Designing a minibinder against an ArpU family phage transcriptional regulator

The target is a phage transcriptional regulator of the ArpU family: MIFELPELDQKKTKEKVLDMLEKYRIYKYLTFEEREASITAGYNERFHGPTNETSDQTAQIALHNVEEQEKRKAFCDKVERAVKRLPPLERFLIEERYMSDNSDYITDHNIYAFKFQPPISANTYTRIRWKAFYKLALNLNIAVTKDS

The starting binder: QSEEAQMEELLKFLYLFFSIDDILRIFNRAFGNISLELTALIVQFYDELDEQLDEQYDQDDDDDEEEEEEEEEQ

Here is the predicted structure of the unmutated complex.
Amino acid sequence: MIFELPELDQKKTKEKVLDMLEKYRIYKYLTFEEREASITAGYNERFHGPTNETSDQTAQIALHNVEEQEKRKAFCDKVERAVKRLPPLERFLIEERYMSDNSDYITDHNIYAFKFQPPISANTYTRIRWKAFYKLALNLNIAVTKDS
Amino acid sequence: QSEEAQMEELLKFLYLFFSIDDILRIFNRAFGNISLELTALIVQFYDELDEQLDEQYDQDDDDDEEEEEEEEEQ
């Protein structure tokens, strides 16, 4: 082998990538909930009349909420960009298994036996997943090397 | 240090950040129609790095061990 990719601690790196993908799902859900709450609040404000919304505490809470929304969106955008650069089968696997609304309810078997077309073996699935995790870990700077 | 070492680092970067289709598209845009020989070398490089990741994979460290315990209860 003329050149070598770094050897990563597979178990620790997998844990980091899974934690990152869980954070992505949480942030994506919170972004949806905040959009729905904003639509409802705007509607209610038109029908309830004036509120005392100019207090210093109210302004500081609103600024904090906007800053947190921007941080969550930036994180989700960063993850989505990294996943979009993956090869097609790796991207498909990550999006369907870890980034969909029902990711917490789907099994690996559901993905490799019924979502992949044509279906693939469990062994092929886990090898594709590892390549995706390896690349995501390095791209997002969450990889754990074996010497760490 | 060497020109070969610099090329190897570039090729590792391309593998990690781009699919093979994107790599070939980048090369064709930069140099026009690349030769079949260069295309074959790029694909060979990509496949060698892909094989390195396959060699690093250890099935015993994967989550599949937890799923095996659940199947035993059935």

Every structure and outcome here reflects a computational model's picture of the interface, and none comes from an experiment.

1. What do the binder swaps F18M/Y57R/E67D do? Tyr57 lies against the target's Gln10, Thr126, Arg127 and Trp130 and hydrogen-bonds to Thr126, while Phe18 grazes target Arg85 and Glu67 sits near target Asp108. The mutant comes out behind in the prediction, so the starting design remains the parent. Arg57 keeps much of the packing but puts a positive charge beside target Arg127, probably a poorer match than an aromatic ring. Met18 still grazes Arg85, and Asp67 makes no lasting contact.

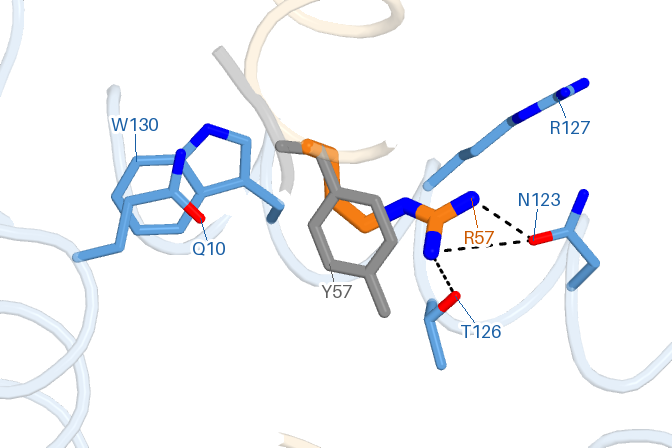
Y57R among target Gln10, Asn123, Thr126, Arg127 and Trp130, with the old side chain gray, the new one orange and target residues blue. Each close-up shows one of several predicted models, with close polar atoms joined by dashes; a bond that most other predictions lack is treated as absent in the text.

2. How does L16Q/Q56Y fare? Leu16, in the binder's first helix, nestles among target Leu5, Tyr134 and Leu138. Gln56, in the third helix, touches target Glu7 and hydrogen-bonds to the backbone of target Pro6. The result is a large predicted loss, and the binder can no longer be placed reliably. A polar amide in that greasy patch is a plausible cause, though the bulkier Tyr56 may contribute.

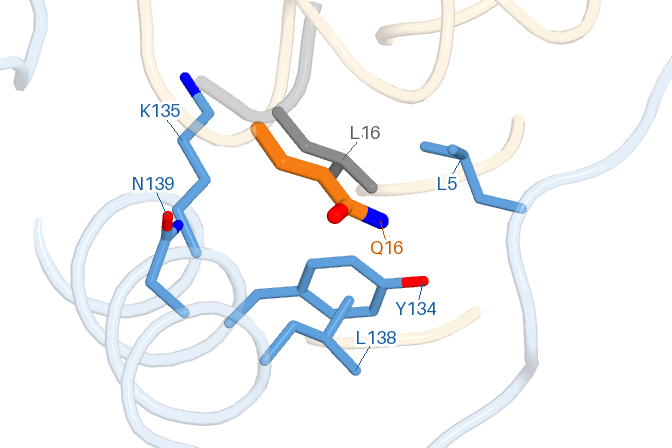
L16Q laid onto the parent's pose, near target Leu5, Tyr134 and Leu138.

3. What happens with Q52W/Y57F? Gln52, in the third helix, touches target Leu5 and hydrogen-bonds to the target backbone at Phe3 and Leu5. Tyr57, just past that helix, hydrogen-bonds to target Thr126. This is a predicted gain, and the mutant becomes the parent. In a shifted pose, Trp52 rests against target Leu5 and Tyr134, Phe57 keeps the tyrosine's packing partners, and binder Leu53 reaches target Trp130. Added hydrophobic contact seems to outweigh the lost hydrogen bonds, although neither swap can be credited alone.

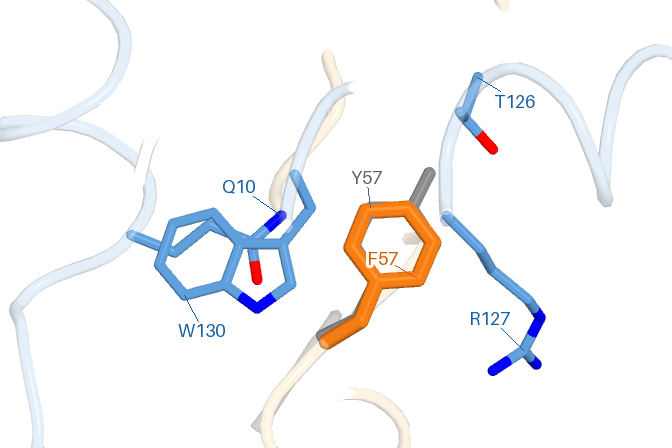
Y57F with target Gln10, Thr126, Arg127 and Trp130.

4. Where does Y15W/F18E/Q59N lead? In the parent, Tyr15 leans on target Lys135, Phe18 brushes target Arg85, and Gln59 hydrogen-bonds to target Thr126. The mutant falls far behind in the prediction, with no dependable placement on the target. Tryptophan may be too large, or glutamate too polar, but there are no new contacts to settle the matter.

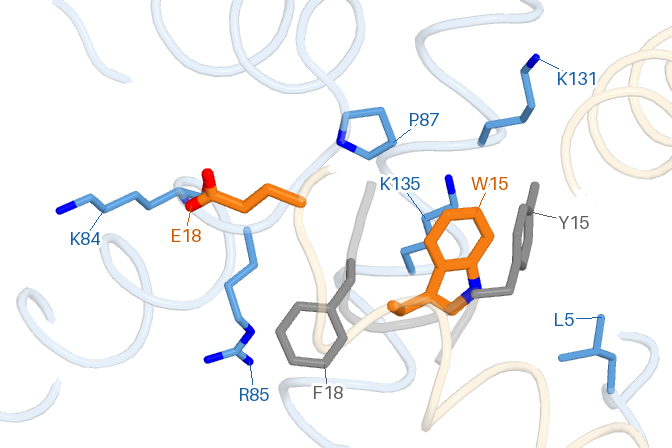
Y15W and F18E laid onto the parent's pose, with target Arg85, Pro87, Lys131 and Lys135.

5. What about E9S/Y15L/F18Y? Glu9, in the first helix, touches target Phe3 and hydrogen-bonds to its backbone, while Tyr15 meets target Lys135 and Phe18 skims target Arg85. The combination is predicted to be very harmful. Ser9 keeps the hydrogen bond and touches target Ile2, but Leu15 and Tyr18 find no stable partners, and binder Leu16 loses target Leu138 and Asn139. Removing the ring at position 15 may loosen this whole end of the helix.

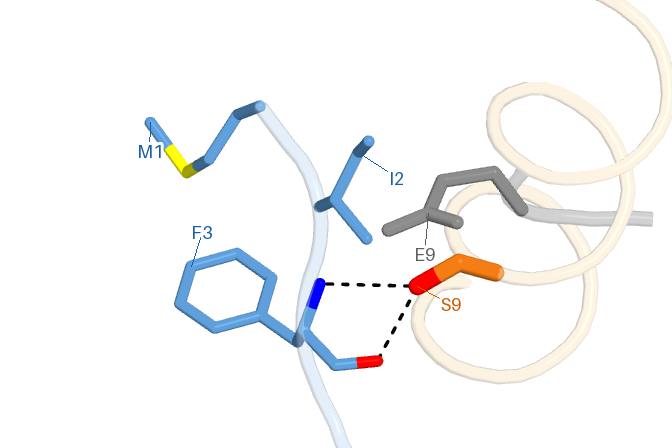
E9S beside target Met1, Ile2 and Phe3.

6. How does the end of the first helix respond to F17G/S19Y? Phe17 rests on target Asn139, and Ser19, in the following loop, on target Pro87. A large predicted loss follows. Gly17 makes only glancing contact, Tyr19 meets target Leu86, and the pose moves, separating binder Tyr15 from target Lys135 and binder Leu16 from target Leu5. Glycine removes a packing surface and tends to destabilize helices, which could explain the disruption, as could the added bulk of Tyr19.

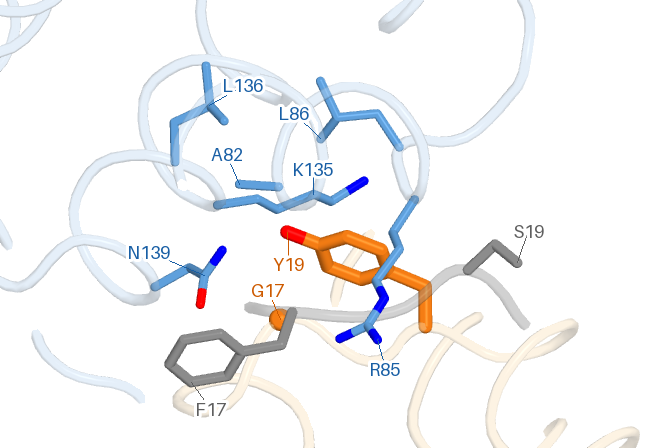
S19Y and F17G, with the parent laid onto the new pose, near target Arg85, Leu86 and Asn139.

7. What comes of Q56A/D62S/D64P? Asp62, in the binder's acidic tail, forms salt bridges with target Lys14 and Arg129 and touches target Thr126. Gln56 and Asp64 only skim the target. This mutant comes out far behind in the prediction. Ser62 and Pro64 hold nothing steadily, Ala56 just reaches target Gln10, and the shifted binder loses hydrogen bonds to target Thr126 and Trp130. Leaving position 62 without a partner may unmoor the tail, and proline may restrict its path.

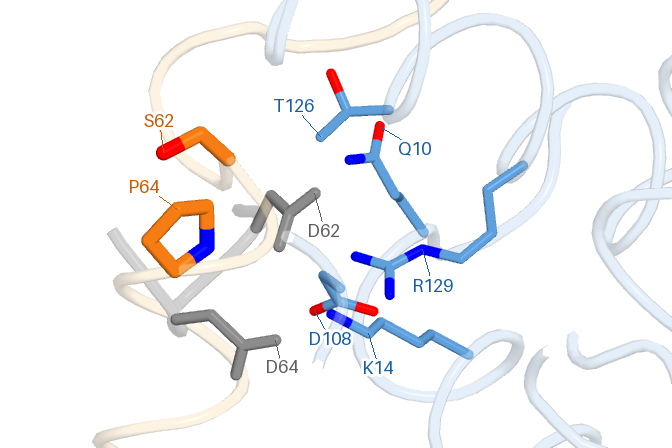
D62S and D64P with target Lys14, Thr126 and Arg129.

8. What is the effect of Y15D/D54E/D64M? Tyr15 lies along target Lys135, Asp54 in the third helix forms a salt bridge with target Lys131, and Asp64 grazes target Lys14. The predicted loss is large, leaving the binder's position uncertain. Since Glu54 preserves the charge and Asp64 contributes little contact, suspicion falls on Asp15, which cannot cover a lysine's hydrocarbon stem as a ring can.

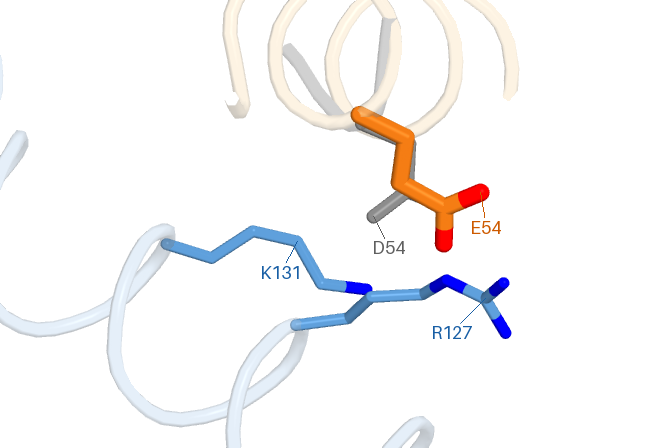
D54E with target Arg127 and Lys131.

9. How does L16V/D61Q compare with the parent? Leu16 contacts target Phe3, Leu5, Tyr134 and Leu138, and its backbone hydrogen-bonds to target Asn139. Asp61, in the tail, touches target Gln10. The pair is predicted to be harmful. The pose shifts, Val16 retains only Leu138, and Gln61 has no regular partner. Valine is hydrophobic too, but it appears too short to span the patch.

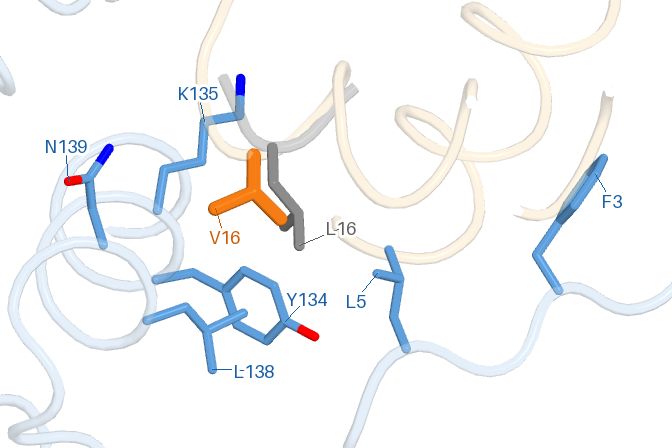
L16V among target Phe3, Leu5, Tyr134, Leu138 and Asn139.

10. What does A5E/E9S/E69D change? Of these binder residues, only Glu9 engages the target, through packing and a hydrogen bond to the backbone of Phe3. The mutant comes out ahead in the prediction and becomes the parent. Ser9 keeps both interactions and adds target Ile2, while Glu5 and Asp69 stay out of the interface. Elsewhere, binder Lys12 regains target Leu5, and the backbone of binder Phe17 hydrogen-bonds to target Arg85. The small serine may let the target's N-terminal segment settle closer, though the other swaps could act indirectly.

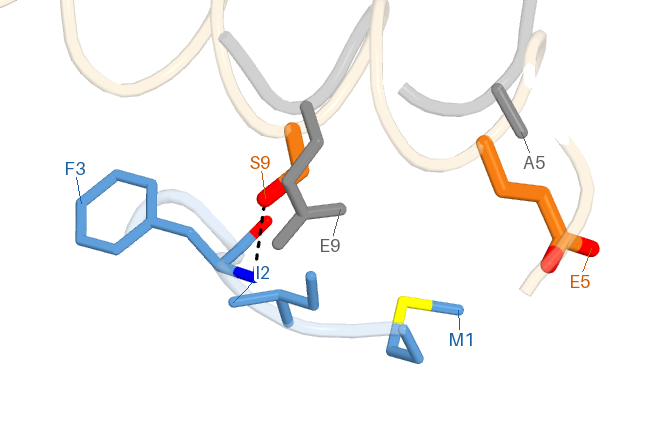
E9S and A5E with target Met1, Ile2 and Phe3.

11. What if tyrosines go in, as L16Y/W52Y? Leu16 and Trp52 both press on target Leu5 and Tyr134, from different helices. The outcome is a large predicted loss, without a trustworthy pose. Tyr16 may crowd a space that suits leucine, while Tyr52 offers less hydrophobic surface than tryptophan. Either could upset their shared patch.

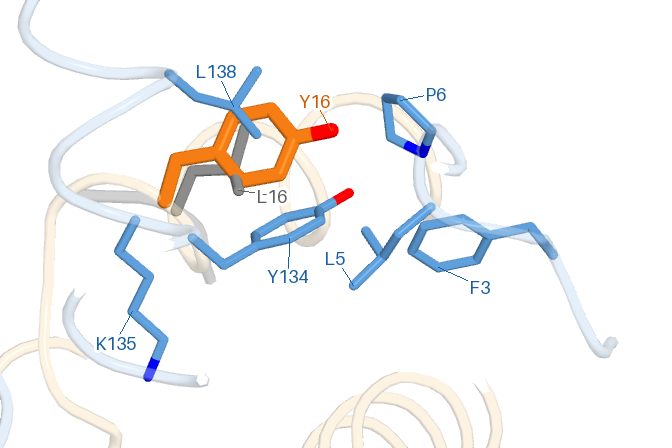
L16Y with target Phe3, Leu5, Tyr134 and Leu138.

12. How does K12V/S19I/D61Y turn out? Lys12, in the first helix, lies across target Phe3 and Leu5. Ser19 lightly touches target Arg85 and Pro87, as Asp61 does target Gln10 and Lys11. The prediction puts this mutant far behind and cannot place it with confidence. Lysine's long stem may supply packing that valine cannot reach, although the two bulkier loop residues are also possible causes.

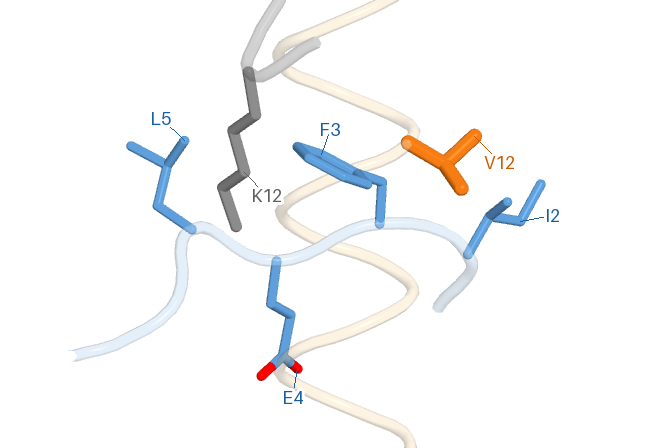
K12V laid onto the parent's pose, beside target Ile2, Phe3, Glu4 and Leu5.

13. What follows from L53K/Q59M? Leu53, in the third helix, sits against target Trp130, Lys131 and Tyr134, and Gln59 hydrogen-bonds to target Thr126. These swaps are predicted to be very harmful, and no clear binding arrangement emerges. Lys53 would bring a charge among aromatic rings and next to another lysine, a likely mismatch. Methionine also lacks glutamine's hydrogen-bonding amide.

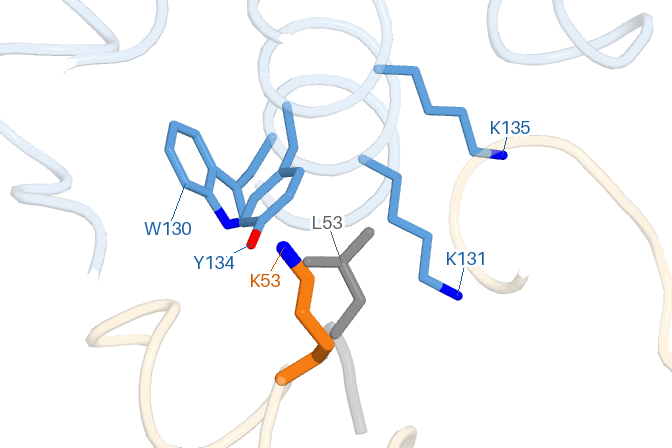
L53K with target Trp130, Lys131, Tyr134 and Lys135.

14. What does E66F/E72N do in the tail? Glu66 has no consistent partner, and Glu72 only brushes target Lys11. The prediction is essentially unchanged, so the parent stays. In a shifted pose, Phe66 settles against target Asp108, Tyr112, Ala122, Tyr125 and Thr126, while Asn72 is free. The new contacts alone do not explain the tie; perhaps pinning down a flexible tail costs as much as the packing returns.

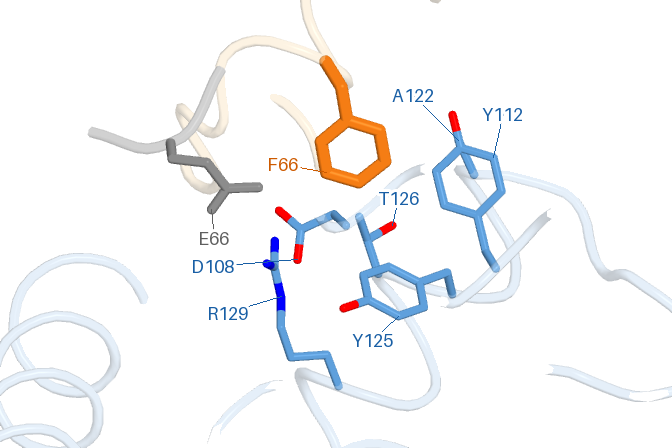
E66F, with the parent laid onto the new pose, near target Asp108, Tyr112, Ala122, Tyr125 and Thr126.

15. Where does F18Y/D64G/E65N land? Phe18 now rests on target Arg85, whereas Asp64 and Glu65 make no lasting contact. The swaps are predicted to be harmless, but bring no gain and are not kept. Although the pose shifts, Tyr18 still rests on Arg85, and Gly64 and Asn65 remain unengaged. Either ring seems to serve at position 18, and these tail charges look dispensable.

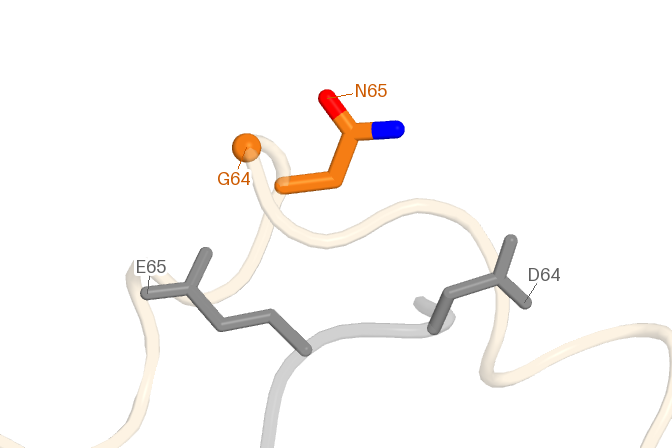
E65N and D64G, with the parent laid onto the new pose and no target residue close enough to draw.

16. How does the parent take L16S/Q56Y? Leu16 fills the patch formed by target Phe3, Leu5, Tyr134 and Leu138, while Gln56 skims target Glu7, Gln10 and Trp130. The mutant shows a large predicted loss and has no reliable pose. This echoes L16Q/Q56Y, so the shared tyrosine cannot be cleared. Still, every mutant that replaces Leu16 falls behind, suggesting that both its size and its hydrophobicity matter.

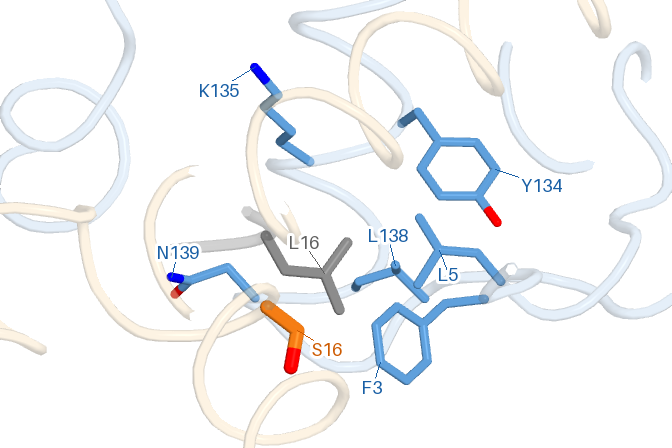
L16S among target Phe3, Leu5, Tyr134 and Leu138.

17. What happens when D61I/D62N removes two tail charges? Asp61 grazes target Gln10 and Lys11, and Asp62 forms salt bridges with target Lys14 and Arg129. The mutant comes out about level in the prediction, and the parent is retained. Ile61 lies against Gln10 and Lys11, while Asn62 hydrogen-bonds to Gln10 and, through its backbone, to Arg129. As the pose shifts, binder Asp54 trades target Lys131 for Arg127. The new contacts may compensate for the lost salt bridges.

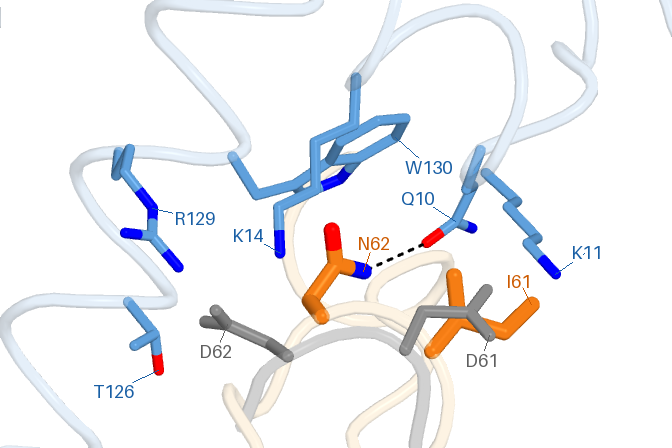
D62N and D61I with target Gln10, Lys11, Lys14 and Arg129.

The best design, from mutant 10, carries A5E/E9S/Q52W/Y57F/E69D and comes out far ahead of the start in the prediction, with a confidently modelled interface: QSEEEQMESLLKFLYLFFSIDDILRIFNRAFGNISLELTALIVQFYDELDEWLDEQFDQDDDDDEEEEDEEEEQ

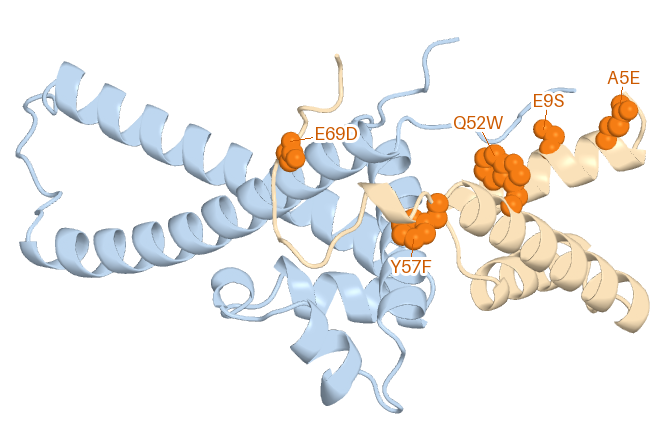
The final complex, with the target pale blue, the binder pale orange and side chains that differ from the start as orange spheres.

The predictions favor a binder that covers the target's hydrophobic surface at Phe3, Leu5, Trp130, Tyr134 and Leu138 with closely fitting side chains. On the binder, that means leucine at 16 and 53, a large aromatic such as tryptophan at 52, and an uncharged ring at 57, where a hydroxyl appears unnecessary. Along the first helix, the favored design has a small Ser9 beside target Ile2 and Phe3, a long Lys12 across target Phe3 and Leu5, and rings at 15 and 17 against target Lys135 and Asn139. Because every mutant combines swaps, these individual preferences are inferences.

The polar edge looks more adaptable. Binder Asp50 and Asp54 pair with target Lys131, and binder Asp62 with target Lys14 and Arg129, yet a hydrogen-bonding asparagine at 62 is tolerated alongside Ile61. Extra packing farther along the tail brings no predicted gain.

The changes to avoid, judging by the predictions, are making binder position 16 smaller, bulkier or polar, placing positive charge at 53 or 57 near target Lys131 and Arg127, shortening Lys12, replacing Tyr15 or Phe17, and leaving position 62 without a partner.